The target was an ABC transporter substrate-binding protein.

Target sequence: MFMRRSFTVALTAALGLGVTACGSENGRTDDGRVQTLASFYPMQYALERIGGPDVTVKNLTKAGQEPHDVELTPRQVASVADARLIVYAKGFQASVDDAVASSAKAGRALDVSPQADLDLTAEEEGHHDESEHEHASHAGGSDPHFWLDPVRYKAVVQAIGDRLAKDDPEHADGYHTRTASLVKDLDALDAEYRGGLAHCTNRTIVTGHEAFAYLAARYGLTQRGASGVSPEAEPTPAQLSSISDYVKKNKVTTIYAETLVSPKVAQTIASQTGARVDVLDPIEGLTDASKGSDYLAVMRSNLATLKKGQGCS

Starting minibinder sequence: GLTPKERRDAELALRVKQKRYAKLKRAYEDTVNAPDAGSPRSVDRARRLFAQMQIVSGYIQELTAALA

In silico complex, binder last:
């Protein structure tokens, strides 16, 4: 019948065109989901696990992109103004901090850095000059790598869950349930790390990327960064001698890198010290090279790597 | 032309990027004028800051053209 088909076509045409329009000014999709932005992958993972079907999540840092050096596009700056909730860590990504300060509507930003308990510093002198200098380096202030400590990350997860429940009370029970589920998974991960790293023949980890200070502090490891080693620069003879002496003195058998050690530099260190090179993933953004499909899988892969490298039982 | 929303978005983005560029430029100048300028670490930091300035300058040029 054309009237019945006309109702279907007219309703579909009116609803289809109107419903498929971009998000509303209240920061919700047409079907009522909360539109969220994550500054980088750890925030995206939390928002996806907690928000479930009741949110959309867009990440401001593309997969494989170095999050510290990100420069938001004009379209991404505009999206900060349109989001119902942006979750970020102030002081970590200067471009995100700038966009939030200028573009986020009042009450629509959640800075998780208070819950992250950022009590480790990269440089002692950075404390006196931080108010005027928003340098694109985490070395000039607090170490931002809280998500590699499951206990710190759990506090951040709880803050995100509480905020979604407050902002979207109609779905609060779902947010609380999914938050409790992720907290339980992080408690299990913490227990796996405590147990897996309890008895190691060597508790010193030598890393190229200085991402693991909070993980090391949590589980009784000592991190030594390969100071001055970068993928694009050859180490000086003095730097190479210092790394070699440290590895020998501390009986280090494994050096952990991600992208900071070129194949040539890694081969040189290995040949001079007898140490091998293995990889820890700082989970700043997952790629096809990542050893897992999500935060938990990659953290478990990192534990296996640490157990092997440190001779843990 | 730009819709009213597109113009507001572009004007906002331009202000954000101009402030960002000024901060990057100051950080670059501080790095190249520091006592440890010329060290491998300082040279690498200056190179990264300059690359970020080029990216942000490109966005400023695009936004300026769009608003003209």
């Amino acid at each position: 019948m054309f009237m019945r088909r006309s109702f279907t076509v007219a309703l579909t045409a009116a609803l289809g065109l109107g419903v498929t329009a971009c998000g509303s000014e209240n920061g919700r999709t047409d079907d009522g989901r909360v539109q969220t932005l994550a500054s980088f992958y750890p925030m995206q993972y939390a928002l996806e696990r907690i928000g479930g079907p009741d949110v959309t999540v867009k990440n401001l840092t593309k997969a494989g992109q170095e999050p510290h050096d990100v420069e938001l596009t004009p379209r991404q700056v505009a999206s900060v103004a349109d989001a119902r909730l942006i979750v970020y860590a102030k002081g970590f990504q200067a471009s995100v901090d700038d966009a939030v300060a200028s573009s986020a509507k009042a009450g629509r930003a959640l800075d998780v850095s208070p819950q992250a308990d950022l009590d480790l510093t990269a440089e002692e002198e950075g404390h006196h000059d931080e108010s005027e200098h928003e340098h694109a380096s985490h070395a000039g202030g607090s170490d931002p790598h809280f998500w590699l400590d499951p206990v710190r990350y759990k506090a951040v997860v709880q803050a995100i869950g509480d905020r979604l429940a407050k902002d979207d009370p109609e779905h609060a029970d779902g947010y609380h349930t999914r938050t409790a589920s992720l907290v339980k998974d992080l408690d299990a991960l913490d227990a796996e790390y405590r147990g897996g790293l309890a008895h190691c023949t060597n508790r010193t980890i030598v890393t190229g990327h200085e991402a693991f200070a909070y993980l090391a502090a949590r589980y009784g490891l000592t991190q030594r960064g390969a100071s001055g080693v970068s993928p694009e620069a050859e180490p000086t003879p003095a730097q190479l001698s210092s790394i070699s002496d440290y590895v020998k003195k501390n009986k280090v058998t494994t050096i952990y890198a991600e992208t900071l050690v070129s194949p040539k530099v890694a081969q040189t260190i290995a040949s001079q010290t007898g140490a091998r090179v293995d990889v820890l993933d700082p989970i700043e953004g997952l790629t096809d090279a990542s050893k897992g499909s999500d935060y938990l899988a990659v953290m478990r892969s990192n534990l296996a790597t640490l157990k092997k490298g440190q001779g843990c039982s | 032309g730009l819709t009213p929303k597109e113009r507001r978005d572009a004007e906002l983005a331009l202000r954000v990027k101009q402030k960002r560029y000024a901060k990057l430029k100051r950080a670059y100048e501080d790095t190249v004028n520091a006592p440890d300028a010329g060290s491998p670490r300082s040279v690498d930091r200056a190179r990264r800051l300059f690359a970020q300035m080029q990216i942000v300058s490109g966005y400023i040029q695009e936004l300026t053209a769009a608003l003209a």

All structures here were modeled, so every effect on binding is a prediction rather than a measurement.

The first mutant combined V16H, in the binder's first helix, with R48H, in its second. V16 had packed against the target's V77, while R48 only grazed the target's D69. Affinity probably sank below that of the incumbent, the best design so far, which here was the starting one. No reliable pose emerged. A polar histidine may have been a poor partner for valine, though either change could have been responsible.

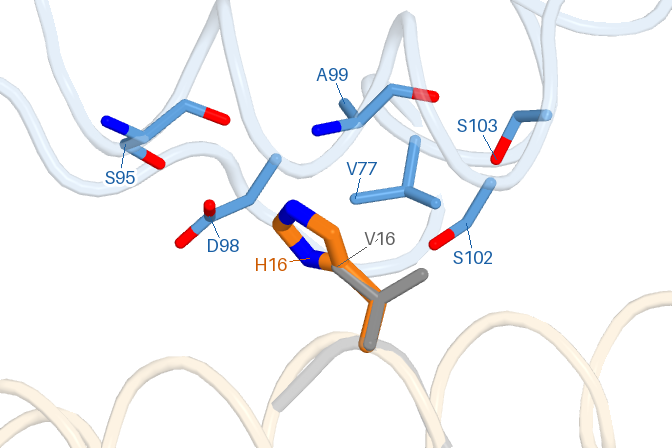
V16H overlaid on the incumbent's pose near target V77, D98 and A99, with the old side chain gray, the new one orange and target residues blue. Each close-up shows one of several predicted models, with close polar atoms joined by dashes; the description keeps to bonds found in a majority of the models.

D9S and L12K altered the first helix, where D9 rested against the target's A78 and L12 against its S103. The predicted consequence for complex formation was a loss. The mutant had no dependable placement on the target. Serine may have been too short to reach A78, or lysine may have brought a charge where leucine had supplied nonpolar packing.

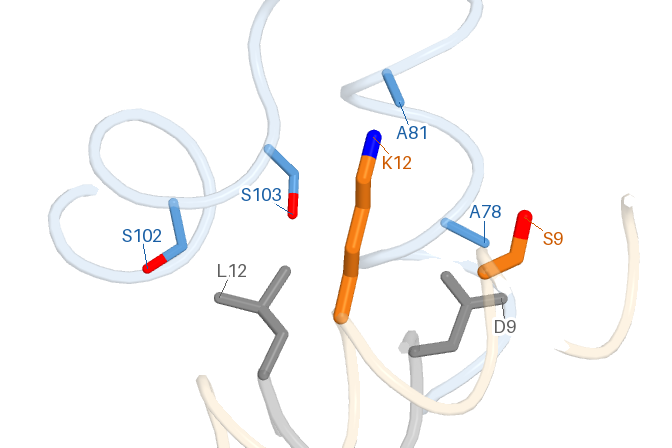
L12K and D9S beside target A78, A81, S102 and S103.

A13R came with I55V. A13 sat against the target's P74 and V77, and I55, in the second helix, leaned on its E71. The takeaway was that predicted binding deteriorated. The complex could not be modeled with confidence. A long, charged arginine plausibly fitted badly in alanine's nonpolar spot, although valine's shorter reach may also have mattered.

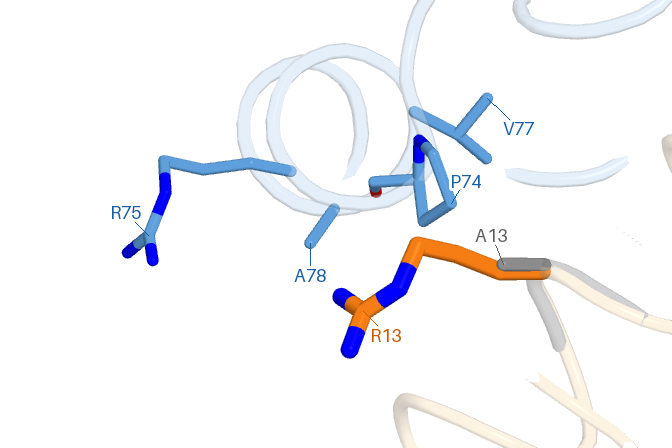
A13R overlaid on the incumbent's pose near target P74, V77 and A78.

R26E and Q52E put a glutamate in each helix. R26 had no lasting contact with the target, whereas Q52 hydrogen-bonded to the target's E71. The mutant showed reduced binding in the prediction. Its pose was uncertain, but repulsion was a reasonable explanation: Q52E placed a carboxylate beside the target's acidic D69 and E71, and both changes made the binder more negative.

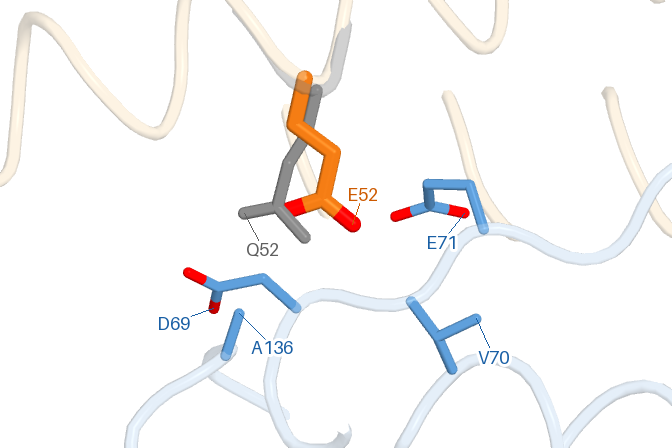
Q52E overlaid on the incumbent's pose near target D69 and E71.

L12I and A13D changed neighbors in the first helix, L12 lying against the target's S103 and A13 against its P74 and V77. The short version was likely worse binding. No convincing arrangement was found. Burying aspartate against proline and valine would probably be costly, and the beta-branched isoleucine suits a helix less well than leucine.

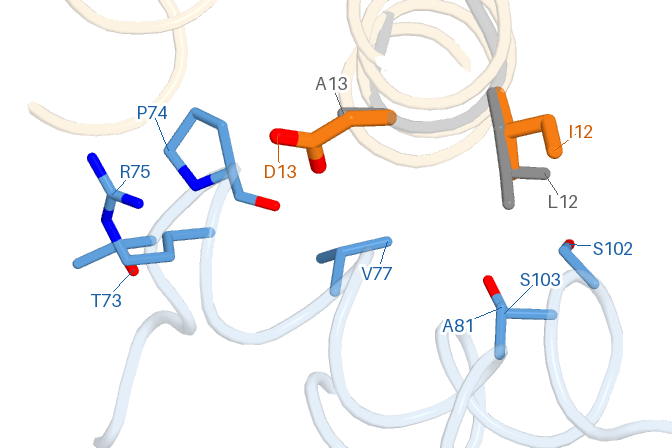
A13D and L12I overlaid on the incumbent's pose near target P74, V77 and S103.

A13Y was paired with R20K. Alongside A13's packing on target P74 and V77, R20 made a salt bridge to target E71 and lay against A94 and S95. The mutant's modeled binding underperformed the incumbent's. Its position on the target was unresolved. Tyrosine may have been too bulky, and lysine, though still positive, lacks arginine's flat group for packing and hydrogen bonding.

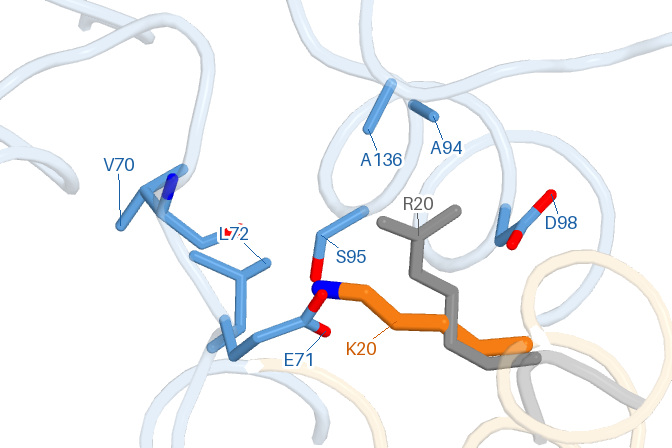
R20K overlaid on the incumbent's pose near target E71, A94, S95 and D98.

V16F and V43R replaced a valine in each helix. V16 touched the target's V77, and V43 had no steady partner on the target. Affinity probably rose above the incumbent's, and both changes were carried forward. F16 kept the V77 contact and extended to the target's D98 and A99, while R43 still made no consistent contact. The pose shifted, and the binder's R48 gained a salt bridge to target D69. The ring probably filled space that valine had left open, though it was not tested alone.

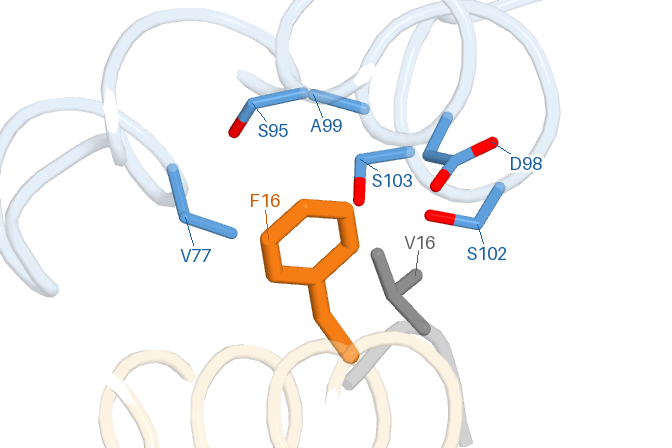
V16F beside target V77, D98 and A99.

F16Y added a hydroxyl to the ring lying on target V77, D98 and A99, and L63I reshaped a second-helix residue that touched target P74. The computed effect on complex formation was essentially nil, so the incumbent stayed. Y16 retained the ring's packing and added a hydrogen bond to the backbone of target S95, and I63 still met P74. The new bond may only have repaid the cost of taking the hydroxyl out of water.

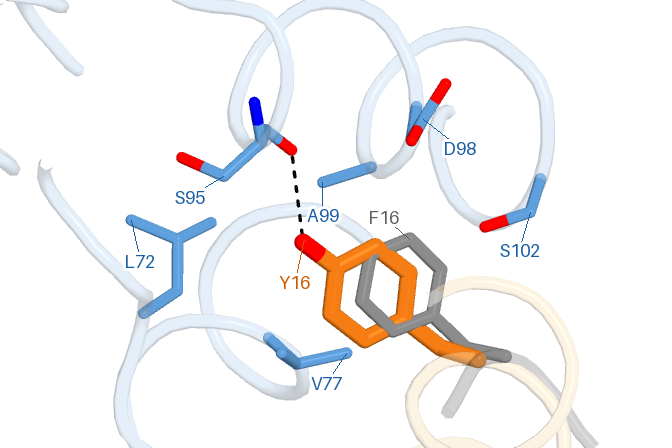
F16Y beside target V77, S95, D98 and A99.

F16H was combined with R48Y. F16 covered target V77, D98 and A99, while R48 paired with target D69 and packed against E232. Here predicted binding deteriorated sharply. No trustworthy pose remained. Histidine offered a smaller, more polar ring, and tyrosine could not form a salt bridge, so the mutant may have weakened the hold of both helices at once.

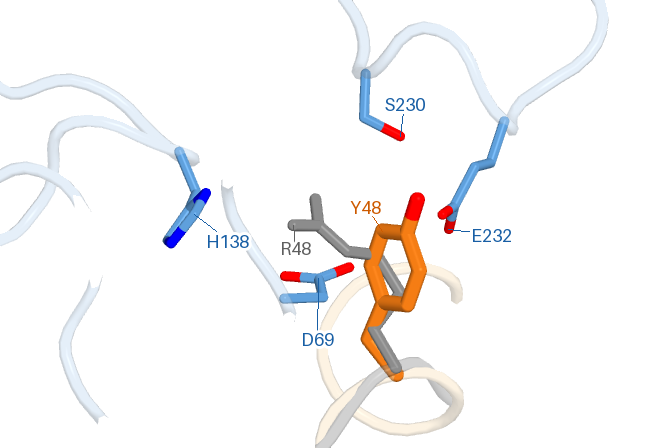
R48Y overlaid on the incumbent's pose near target D69 and E232.

K5A and F16L shortened first-helix side chains: K5 formed a salt bridge with the target's D82, and F16 spanned its V77, D98 and A99. The mutant showed greatly reduced binding in the model. It could not be placed reliably. Alanine gave up the charge pair, and leucine, although hydrophobic, may not have matched the ring's broad face.

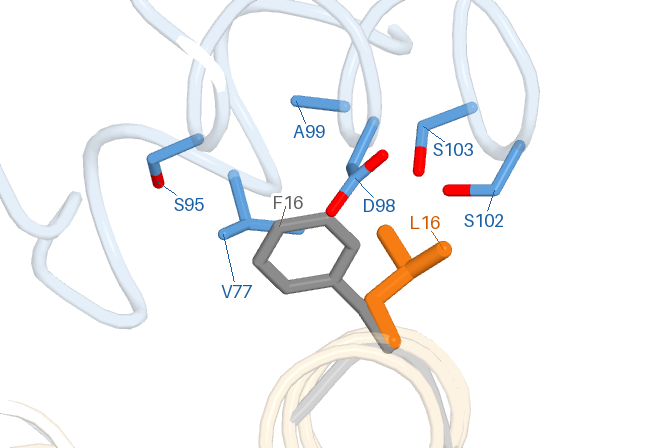
F16L overlaid on the incumbent's pose near target V77, D98 and A99.

F16Q and L63P replaced the ring against target V77, D98 and A99 and the leucine against target P74. In short, binding was likely much worse. The model settled on no clear complex. Glutamine probably made a poor substitute for aromatic packing, and proline, which lacks a backbone NH, could have distorted the end of the second helix.

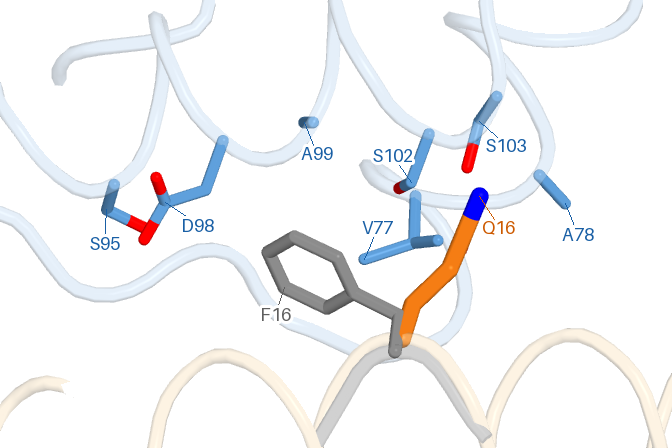
F16Q overlaid on the incumbent's pose near target V77, D98 and A99.

R20N and L63N introduced an asparagine into each helix. In the incumbent, R20 bridged the target's E71 and D98 and lay against A94 and S95, while L63 met the target's P74. Predicted binding fell far short of the incumbent's. The binding geometry was left uncertain. Short, neutral asparagine could not reproduce R20's salt bridges, and at position 63 it probably offered little to the nonpolar proline ring.

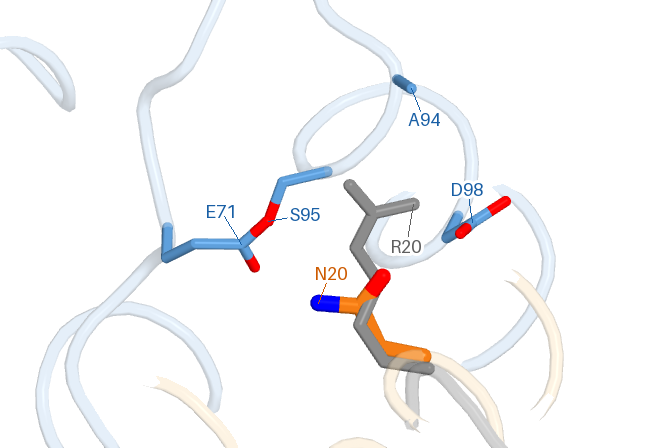
R20N overlaid on the incumbent's pose near target E71, A94, S95 and D98.

A13N was tried with F16Y, changing the residues against target P74 and V77 and against V77, D98 and A99, respectively. Affinity probably dropped below the incumbent's. Both residues kept their packing and added hydrogen bonds to the target's backbone, N13 at P74 and Y16 at S95, and the binder's P40 reached target T236. These contacts did not explain the loss. Because F16Y had been tolerated alongside L63I, suspicion fell on N13, perhaps too large or polar for its spot.

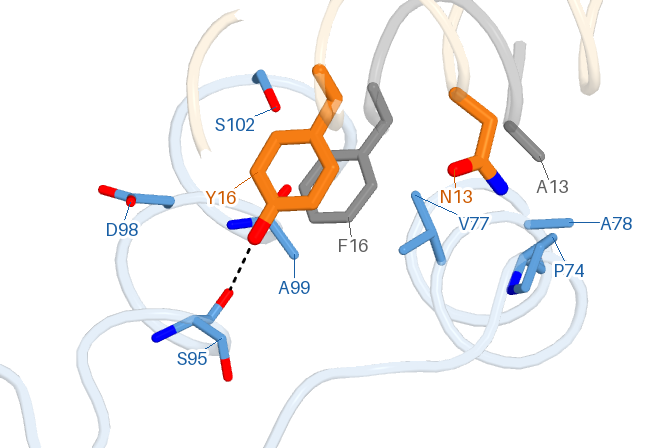
F16Y and A13N beside target P74, V77, S95, D98 and A99.

D44S and S57A both lay in the second helix. D44 brushed the target's E232 and A233, and S57 had no persistent target contact. The predicted result for complex formation was a gain, and this mutant became the incumbent. S44 only skimmed target S230 and A233, and A57 still had no steady partner, so contacts explained little. Removing a negative charge near E232 may have eased repulsion, and alanine may have stabilized the helix.

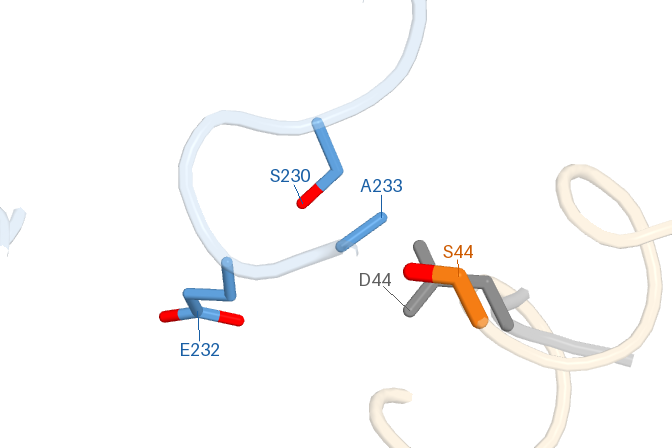
D44S beside target S230, E232 and A233.

K17L and R41Q each removed a positive charge. K17, in the first helix, hydrogen-bonded to the backbone of target L72, and R41, in the second, lightly touched target E124 and H127. The takeaway was that predicted binding improved greatly, and both changes were kept. L17 packed against target P74, and Q41 against target E125. The pose shifted, with the binder's R20 gaining packing on target E71 as I55 lost it. Leucine against proline may have been worth more than a hydrogen bond that required partly burying lysine, but the contributions of the two changes were not separated.

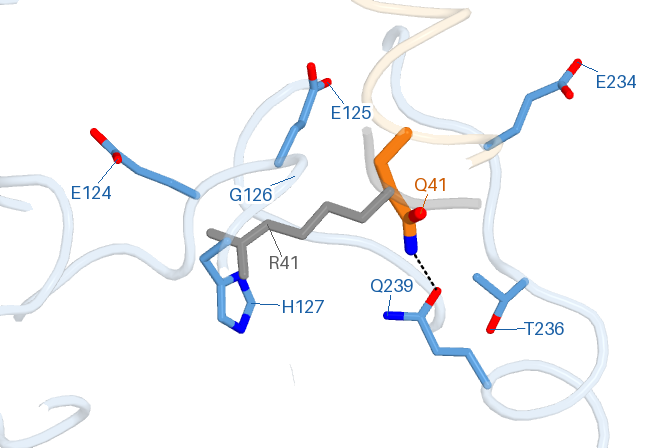
R41Q beside target E124, E125 and H127.

That mutant was the best design overall, with a confidently modeled interface and predicted binding far better than the start's. It carried V16F, K17L, R41Q, V43R, D44S and S57A.

Final sequence: GLTPKERRDAELALRFLQKRYAKLKRAYEDTVNAPDAGSPQSRSRARRLFAQMQIVAGYIQELTAALA

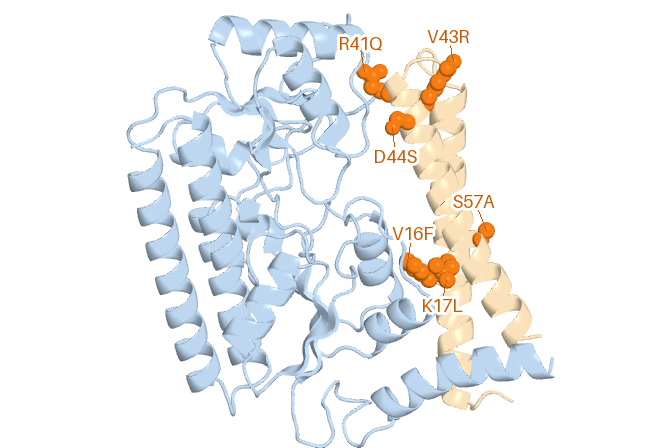
The final complex, with the target pale blue, the binder pale orange and side chains that differ from the start as orange spheres.

The predictions favored nonpolar cover for the target's P74 and V77: a small A13, an aromatic F16 (tyrosine appeared tolerated) reaching target D98 and A99, and L17, Y59 and L63 against the proline. Around this patch they favored positive or hydrogen-bonding partners for the target's acids, with binder K5 at D82, R20 at E71 and D98, K23 at D98, R48 at D69, and Q52 at D69 and E71. Neutral Q41 and S44 suited the edge of the interface.

The modeled results argued against larger or polar residues at binder position 13, histidine, leucine or glutamine in place of F16, replacing R20 or R48, and acids facing the target's E71 or E232. Extra hydrogen bonds did not by themselves bring a predicted gain. Since every mutant carried a pair of changes, these preferences at single positions remained inferences.